The binder covers a face of the tail terminator made of beta strands and their adjoining loops, where small and branched nonpolar side chains lie among arginines and glutamates.

Target sequence: MTTKREQILNQIATTLAPTAGINGRIYRSRVSALARAESPAMVVEPVRDDVEQNTSLPTLDWSLTVRVAVIVRSLVPDQAADAIVEDMHSRLMTDLTAGGYAIDVQPDTVNFELVEADQPAGVISCSYIVRYRTAVGDLTTS

The starting design is a helical minibinder of 63 residues: SPSYEEDENLILAILYVLADPDKDPEEIVREARDLIDEIKNEDMREAGRQALERYLRRAARRQ

This is the structural model for those sequences.
């Protein structure tokens, strides 16, 4: 049995695996992505999961912030990542319930970190808020 | 030391830390500095420092 959060993260990773330009290099861990030293690559990870308890029902309402980071090595990293980000976003917005595990998926922020040294690189971090519900006593169901 | 690939991965790790959408800026800076200190190639170490400095200038600019 896995939590709904883990089901959501797995579904997002599955939805994004065919994203153009990454050749299947999608990871659930930055350690795995960086150990491979291959780019472009994509990392899906939870950032925080905020909870509110429903006072009328035995349910918990969750707002999961998910980070989708695109790692590129390029002379103009944000430009090189642009098509990857476009396709990734389009795929996420096509599956707004994350395979039925979530209430919705909403875009949040995009952060850019770039280096233009001898080996220029960038990380484009796209965050999304995923709302979902569980039973109070059971993280695996709602 | 000649471990250039390892230093390249440290640069990406630094950028990944700096791009965190939700972590406290003080923790971001601490993690980035620790990663910069692991870089052996001096030019790459300086590139990491410059990435951190750009982050700090952005963080200092409040609306």
């Amino acid at each position: 049995m896995t939590t709904k959060r883990e089901q959501i993260l797995n579904q997002i990773a599955t939805t994004l695996a065919p994203t153009a330009g990454i050749n299947g290099r999608i990871y659930r861990s930055r350690v795995s992505a960086l150990a491979r030293a291959e780019s472009p690559a994509m990392v899906v990870e939870p950032v925080r999961d905020d909870v509110e308890q429903n006072t009328s029902l035995p349910t918990l309402d969750w707002s999961l912030t998910v980070r989708v980071a695109v790692i590129v090595r390029s002379l103009v990293p944000d430009q090189a990542a642009d098509a990857i980000v476009e396709d990734m976003h389009s795929r996420l917005m096509t599956d707004l319930t994350a395979g039925g595990y979530a209430i919705d998926v909403q875009p949040d922020t995009v952060n850019f970190e770039l280096v233009e040294a001898d080996q220029p690189a960038g990380v484009i971090s796209c965050s999304y808020i995923v709302r979902y519900r569980t039973a109070v006593g059971d993280l695996t169901t709602s | 030391s000649p471990s250039y690939e390892e230093d390249e991965n440290l640069i990406l790790a630094i950028l990944y830390v700096l791009a965190d959408p939700d972590k406290d800026p003080e923790e971001i800076v601490r993690e980035a500095r620790d990663l910069i200190d692991e870089i052996k190639n001096e030019d790459m170490r300086e590139a990491g420092r410059q990435a951190l400095e750009r982050y700090l200038r952005r963080a200092a600019r409040r609306q």

Every structure and outcome here is computed, and none has been checked by experiment. The binder's first helix lies across the strands, the loop after it reaches target R48 and R67, and the third helix meets target E113 and L114. Each round makes replacements in the working design, the best one so far.

Round 1 makes Y16->F in the first helix. The tyrosine rests against target R30, V43, E45, R67, A69 and V123 and hydrogen-bonds to E45. Versus the working design, Y16->F is predicted to bind worse and is dropped. Phenylalanine keeps most of the packing and adds target L34 and I71, but loses E45, which suggests that the hydroxyl is worth more than the extra nonpolar contact.

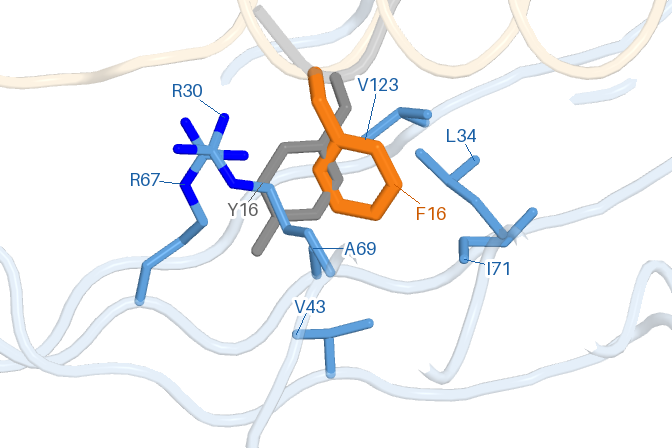
Y16->F, with the old side chain gray, the new one orange, and target residues including R30, V43 and R67 blue. Throughout, dashed lines are the polar contacts of just the one model drawn; the text counts only contacts that most of the models share.

Round 2 combines Y4->S, L15->Q and E31->Q. Binder Y4 contacts target Q119, L15 covers target E113, V115 and A121 through V123, and E31, in the second helix, grazes target R30. This variant is expected to bind far more weakly than the working design and is set aside. No reliable bound arrangement emerges. A polar amide on a largely nonpolar patch is a plausible cause, though the replacements are not separated.

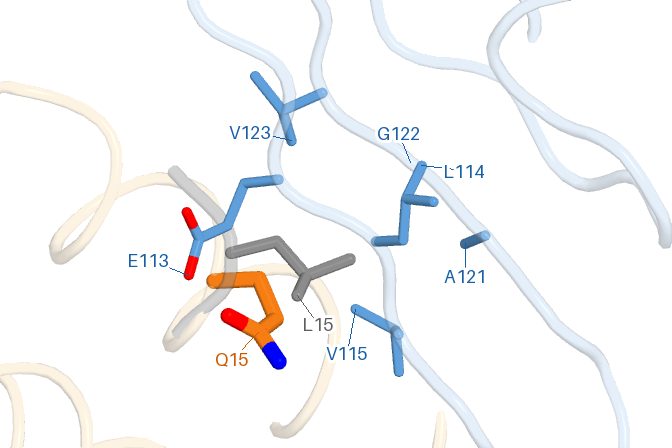
L15->Q beside target V115, A121 and V123.

Round 3 makes I11->V, L12->I and D20->S. Binder I11 touches target V115, L12 lies against target I71 and R73, and the loop residue D20 forms a salt bridge with target R67. The predicted direction for binding is upward, and all three enter the working design. V11 and I12 keep the same partners, while S20 only brushes R67. Binder A19 gains a backbone hydrogen bond to that arginine, and N9 gains contact with target L34. The helix may seat better, but no single replacement can take the credit.

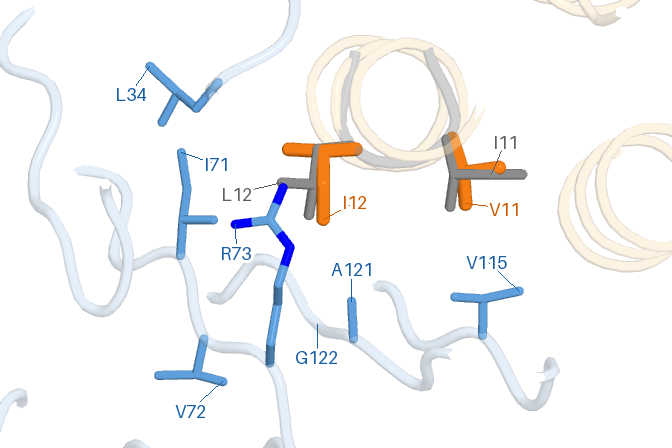
L12->I and I11->V near target I71, R73 and V115.

Round 4 makes L15->A, shortening a leucine that spans target E113 through V115 and A121 through V123. L15->A in the binder is expected to raise affinity greatly and is carried forward. Alanine touches only target A121 and V123, but binder V11, I12 and I14 now reach target A117, A121 and V115, respectively. The smaller side chain probably lets the whole helix settle closer to the strands.

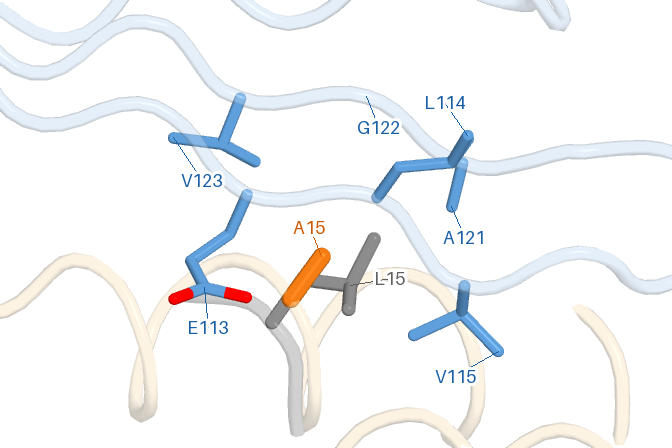
L15->A with target E113, V115, A121 and V123.

Round 5 brings Y4->E, A13->D and Q50->R. Binder Y4 now skims target D118, A13 skims target R30 and L34, and Q50 has no steady partner. With these replacements, predicted binding appears enhanced, and all are kept. E4 forms a salt bridge with target R36 and D13 with target R30, while R50 stays unengaged. Binder E8 also pairs with R36, and N9 gains hydrogen bonds to R30. Matching these loop arginines with acids is the likely benefit, although the share of each replacement is unknown.

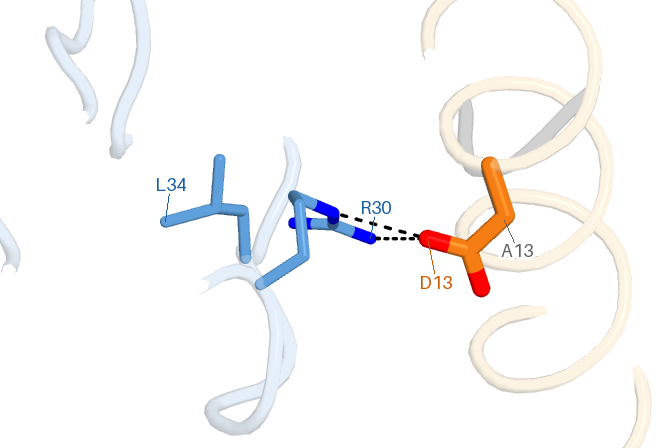
A13->D next to target R30 and L34.

Round 6 tries I12->E, where the isoleucine sits among target R30, L34, I71, R73 and A121. Versus the working design, I12->E is modelled to bind worse, so isoleucine stays. Glutamate makes salt bridges with target R30 and R73 and a hydrogen bond to the L34 backbone, while binder N9 loses its bonds to R30 and L34. The acid seems to take over its neighbour's partners, and partly burying a charge may add a cost.

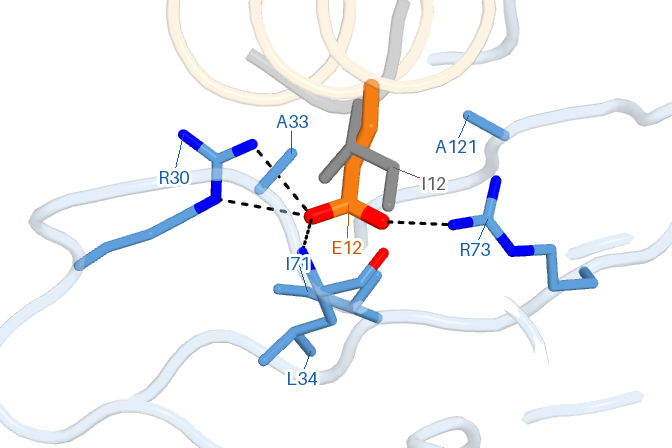
I12->E among target R30, L34, I71 and R73.

Round 7 combines N9->Y, P21->A and G48->W. Binder N9 hydrogen-bonds to target R30 and L34, P21 rests on target R67 and S127, and G48 lies just within reach of target V115. The variant is predicted to show much weaker binding and is discarded. It cannot be placed on the target with confidence. Lost asparagine bonds or crowding by the new aromatic rings could each be responsible.

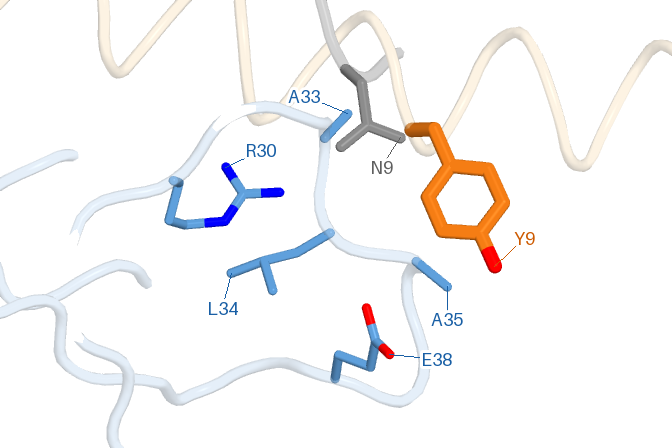
N9->Y beside target R30, A33 and L34.

Round 8 makes V11->I, A15->L and Y16->L. Binder V11 touches target V115, A15 touches target A121 and V123, and Y16 fills its broad site beside target E45. For this set, computed binding moves downward, and none is retained. I11 keeps its partner and L15 spreads over the strands, but L16 packs only against target R30 and V123 and has no bond to E45. Both the lost tyrosine and the bulk at position 15 probably contribute.

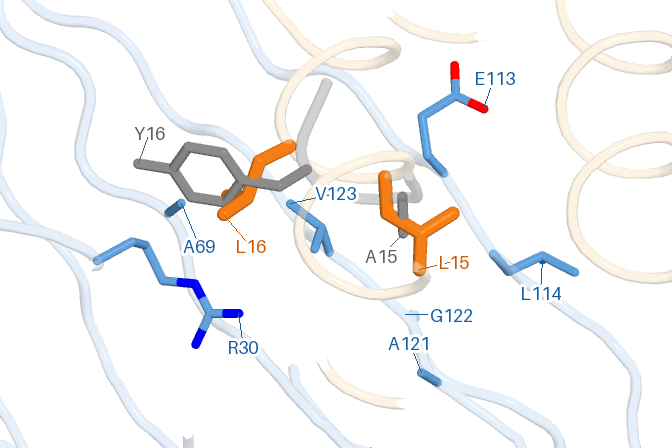
Y16->L and A15->L with target R30, A69, A121 and V123.

Round 9 introduces A19->Y, S20->L and A47->Y. Binder A19 contacts target E113 and V123, and its backbone bonds to target R67 and S125. S20 brushes target R67 and N111, and A47 meets target A117. Together these replacements are expected to lower affinity sharply, and they are dropped. No dependable complex is obtained. Each puts a large side chain in place of a small one near the target, so crowding is a reasonable guess.

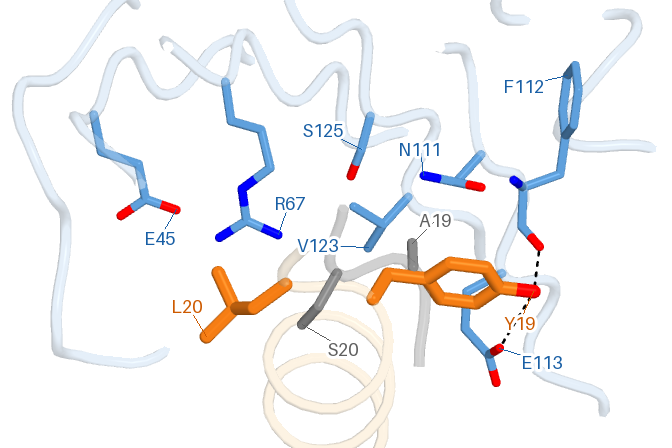
A19->Y and S20->L near target R67, N111, E113 and S125.

Round 10 makes Y55->F in the third helix, where the tyrosine has only glancing contact with target E113. In the presence of Y55->F, modelled binding appears essentially unaffected, and the working design keeps tyrosine. Phenylalanine makes the same faint contact, so this hydroxyl seems to add little at the interface.

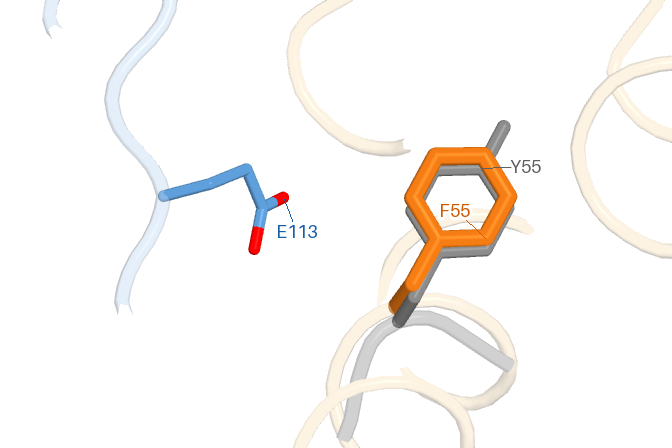
Y55->F beside target E113.

Round 11 tests A19->F alone, at the alanine that lies against target E113 and V123 near the end of the first helix. Versus the working design, A19->F is predicted to bind far worse and is not kept. The ring lies against target R67, N111 and S125 instead, the backbone bond to S125 disappears, and binder A15 leaves target A121. The site apparently lacks room for a ring, which also fits round 9.

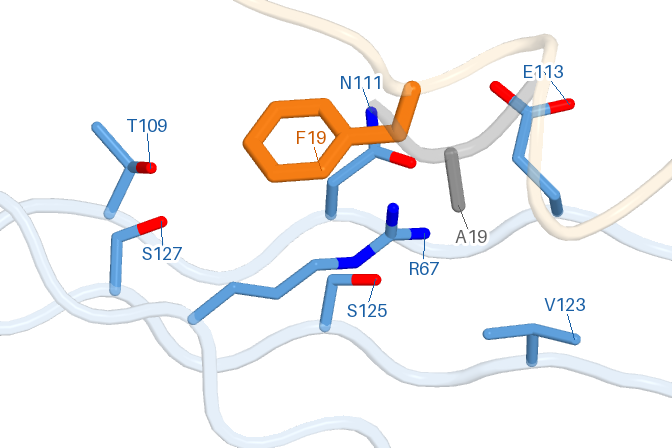
A19->F among target R67, N111, V123 and S125.

Round 12 combines E4->Q, E5->K and R54->H. Binder E4 pairs with target R36, E5 grazes target L34 and A35, and R54 hydrogen-bonds to the backbone of target L114. This variant is predicted to show weaker binding than the working design and is set aside. None of the new residues holds a steady contact, and binder E8 and N9 lose their links to target R36 and R30, respectively. A less acidic helix start may suit these arginines poorly, though losing the R54 bond could matter too.

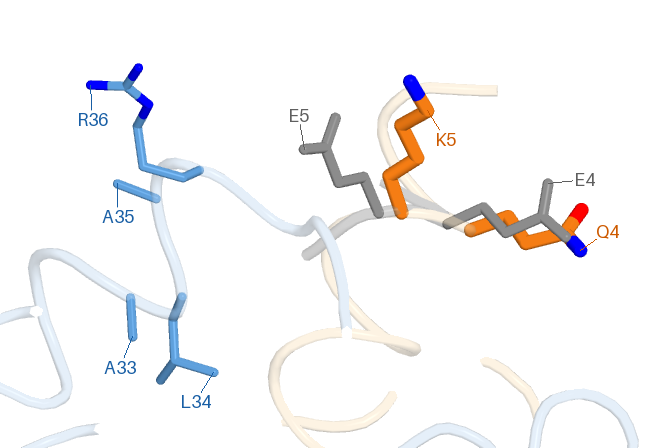
E5->K and E4->Q near target L34, A35 and R36.

Round 13 isolates V11->I, at the valine touching target V115. Predicted binding shows no clear movement either way, and valine remains. Isoleucine keeps V115 and also reaches target A121. Either branched residue seems to fit, making this replacement an unlikely cause of the result in round 8.

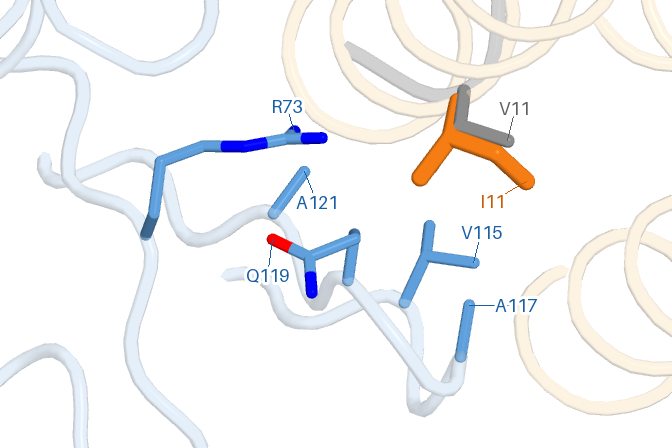
V11->I with target V115 and A121.

Round 14 makes I12->T, A47->V and R58->K. Binder I12 nestles among target R30, L34, I71, R73 and A121, A47 contacts target A117, and R58 forms a salt bridge with target E113. The set is expected to lower affinity greatly and is discarded. K58 preserves the bridge and V47 only skims the target. T12 hydrogen-bonds to target R73 but gives up the isoleucine's packing, and binder N9 loses its hydrogen bonds. As in round 6, polarity at position 12 is suspect, though it is not isolated here.

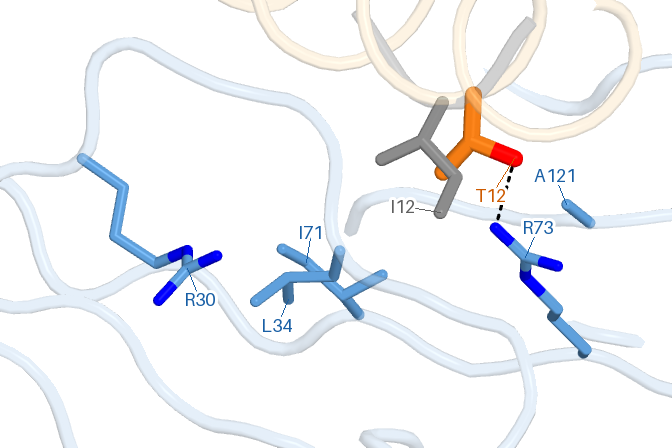
I12->T among target L34, I71 and R73.

Round 15 tries A51->D, where the third helix rests on target V115. In the presence of A51->D, computed binding appears greatly diminished, so alanine stays. The aspartate leaves V115 and sits against target E113, while binder N9 and I12 lose contacts with target R30. Repulsion between the acids probably disturbs the fit well beyond this position.

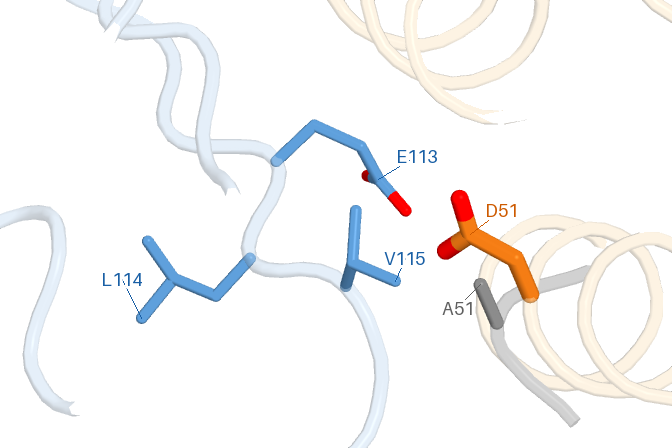
A51->D beside target E113, L114 and V115.

Round 16 combines E8->K, N9->E and L18->P. Binder E8 pairs with target R36 and touches Q119, N9 bonds to target R30 and L34, and L18 leans on target E113. Versus the working design, the variant is predicted to bind far worse and is dropped. Its placement is too uncertain for contacts to explain this. Lysine could repel target R36, glutamate lacks asparagine's hydrogen-bond donor, and proline could distort the helix.

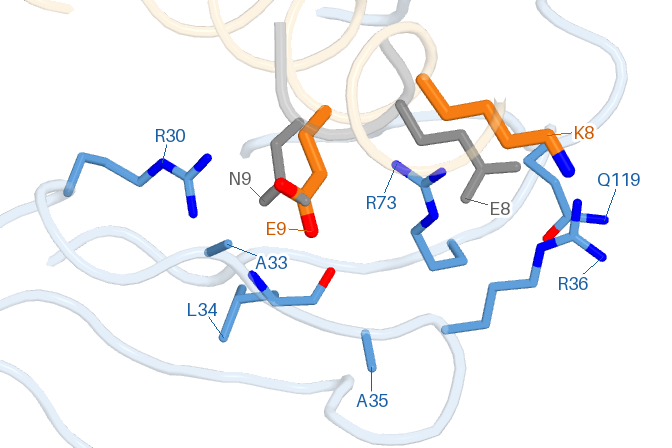
N9->E and E8->K, laid onto the earlier design's pose, near target R30, L34 and R36.

Round 17 makes A15->L alone, at the alanine over target A121 and V123. The A15->L variant is expected to show weaker binding than the working design, and alanine is retained. Leucine again covers more of the strands, but binder I12 loses target L34, R73 and A121. This agrees with round 4: a larger residue seems to gain its own contacts by propping its neighbour away from the target.

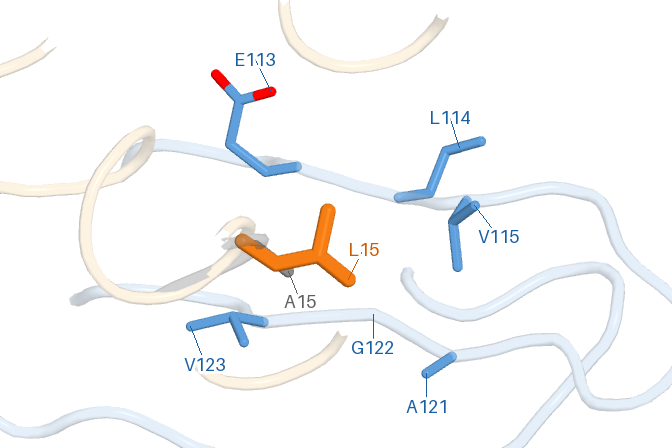
A15->L with target E113, V115, A121 and V123.

Round 18 brings A15->Y, L18->R and Y55->N. Binder A15 sits on target A121 and V123, while L18 contacts target E113 and Y55 only brushes it. The predicted direction for binding is steeply downward, and the working design stands. No convincing bound position is found. Tyrosine is probably too large for position 15, though the other replacements may also unsettle the binder's fold.

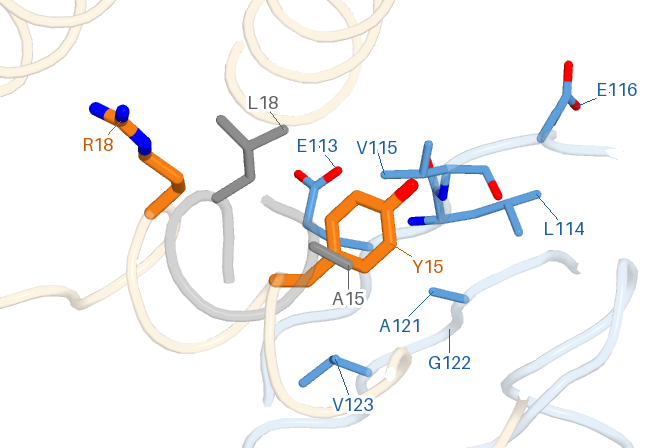
A15->Y and L18->R, laid onto the earlier design's pose, near target E113, A121 and V123.

The best design overall is the one from round 5, carrying Y4->E, I11->V, L12->I, A13->D, L15->A, D20->S and Q50->R. Its interface is modelled with confidence, and it is predicted to bind far better than the start.

Final sequence: SPSEEEDENLVIDIAYVLASPDKDPEEIVREARDLIDEIKNEDMREAGRRALERYLRRAARRQ

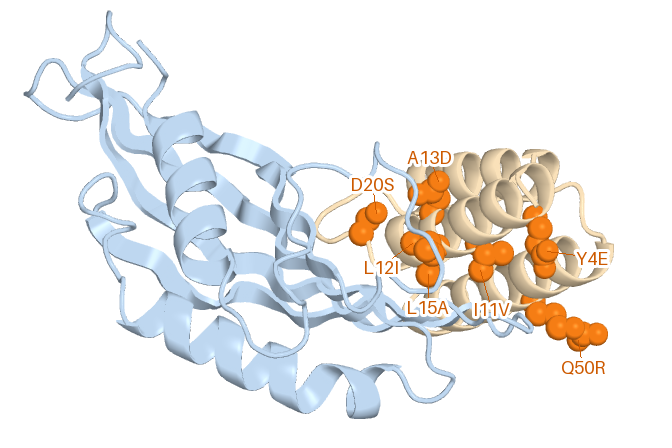
The whole final complex, with the target pale blue, the binder pale orange and side chains that differ from the start as orange spheres.

The predictions favor a binder whose first helix lies close against the target's strands. That calls for alanine at binder position 15, over target A121 and V123, and at 19, where the backbone bonds to target R67 and S125. Binder position 12 suits a nonpolar residue such as isoleucine against target L34, I71 and R73, and position 16 suits tyrosine, whose ring packs broadly while its hydroxyl reaches target E45. Binder position 11 accepts valine or isoleucine, and 55 accepts tyrosine or phenylalanine.

Around this core, the favored design complements the target's charges: binder E4 and E8 face target R36, D13 faces target R30, D22 faces target R48, and R58 faces target E113. Binder N9 and R54 add hydrogen bonds to the target's backbone. None of these outer contacts is tested singly, so their individual worth is less certain. The predictions disfavor bulk at binder positions 15 and 19, a polar residue at 12, loss of the hydroxyl at 16, and an acid at 51 beside target E113. A side chain that gains contacts while its neighbours lose theirs tends to lower predicted affinity on this surface.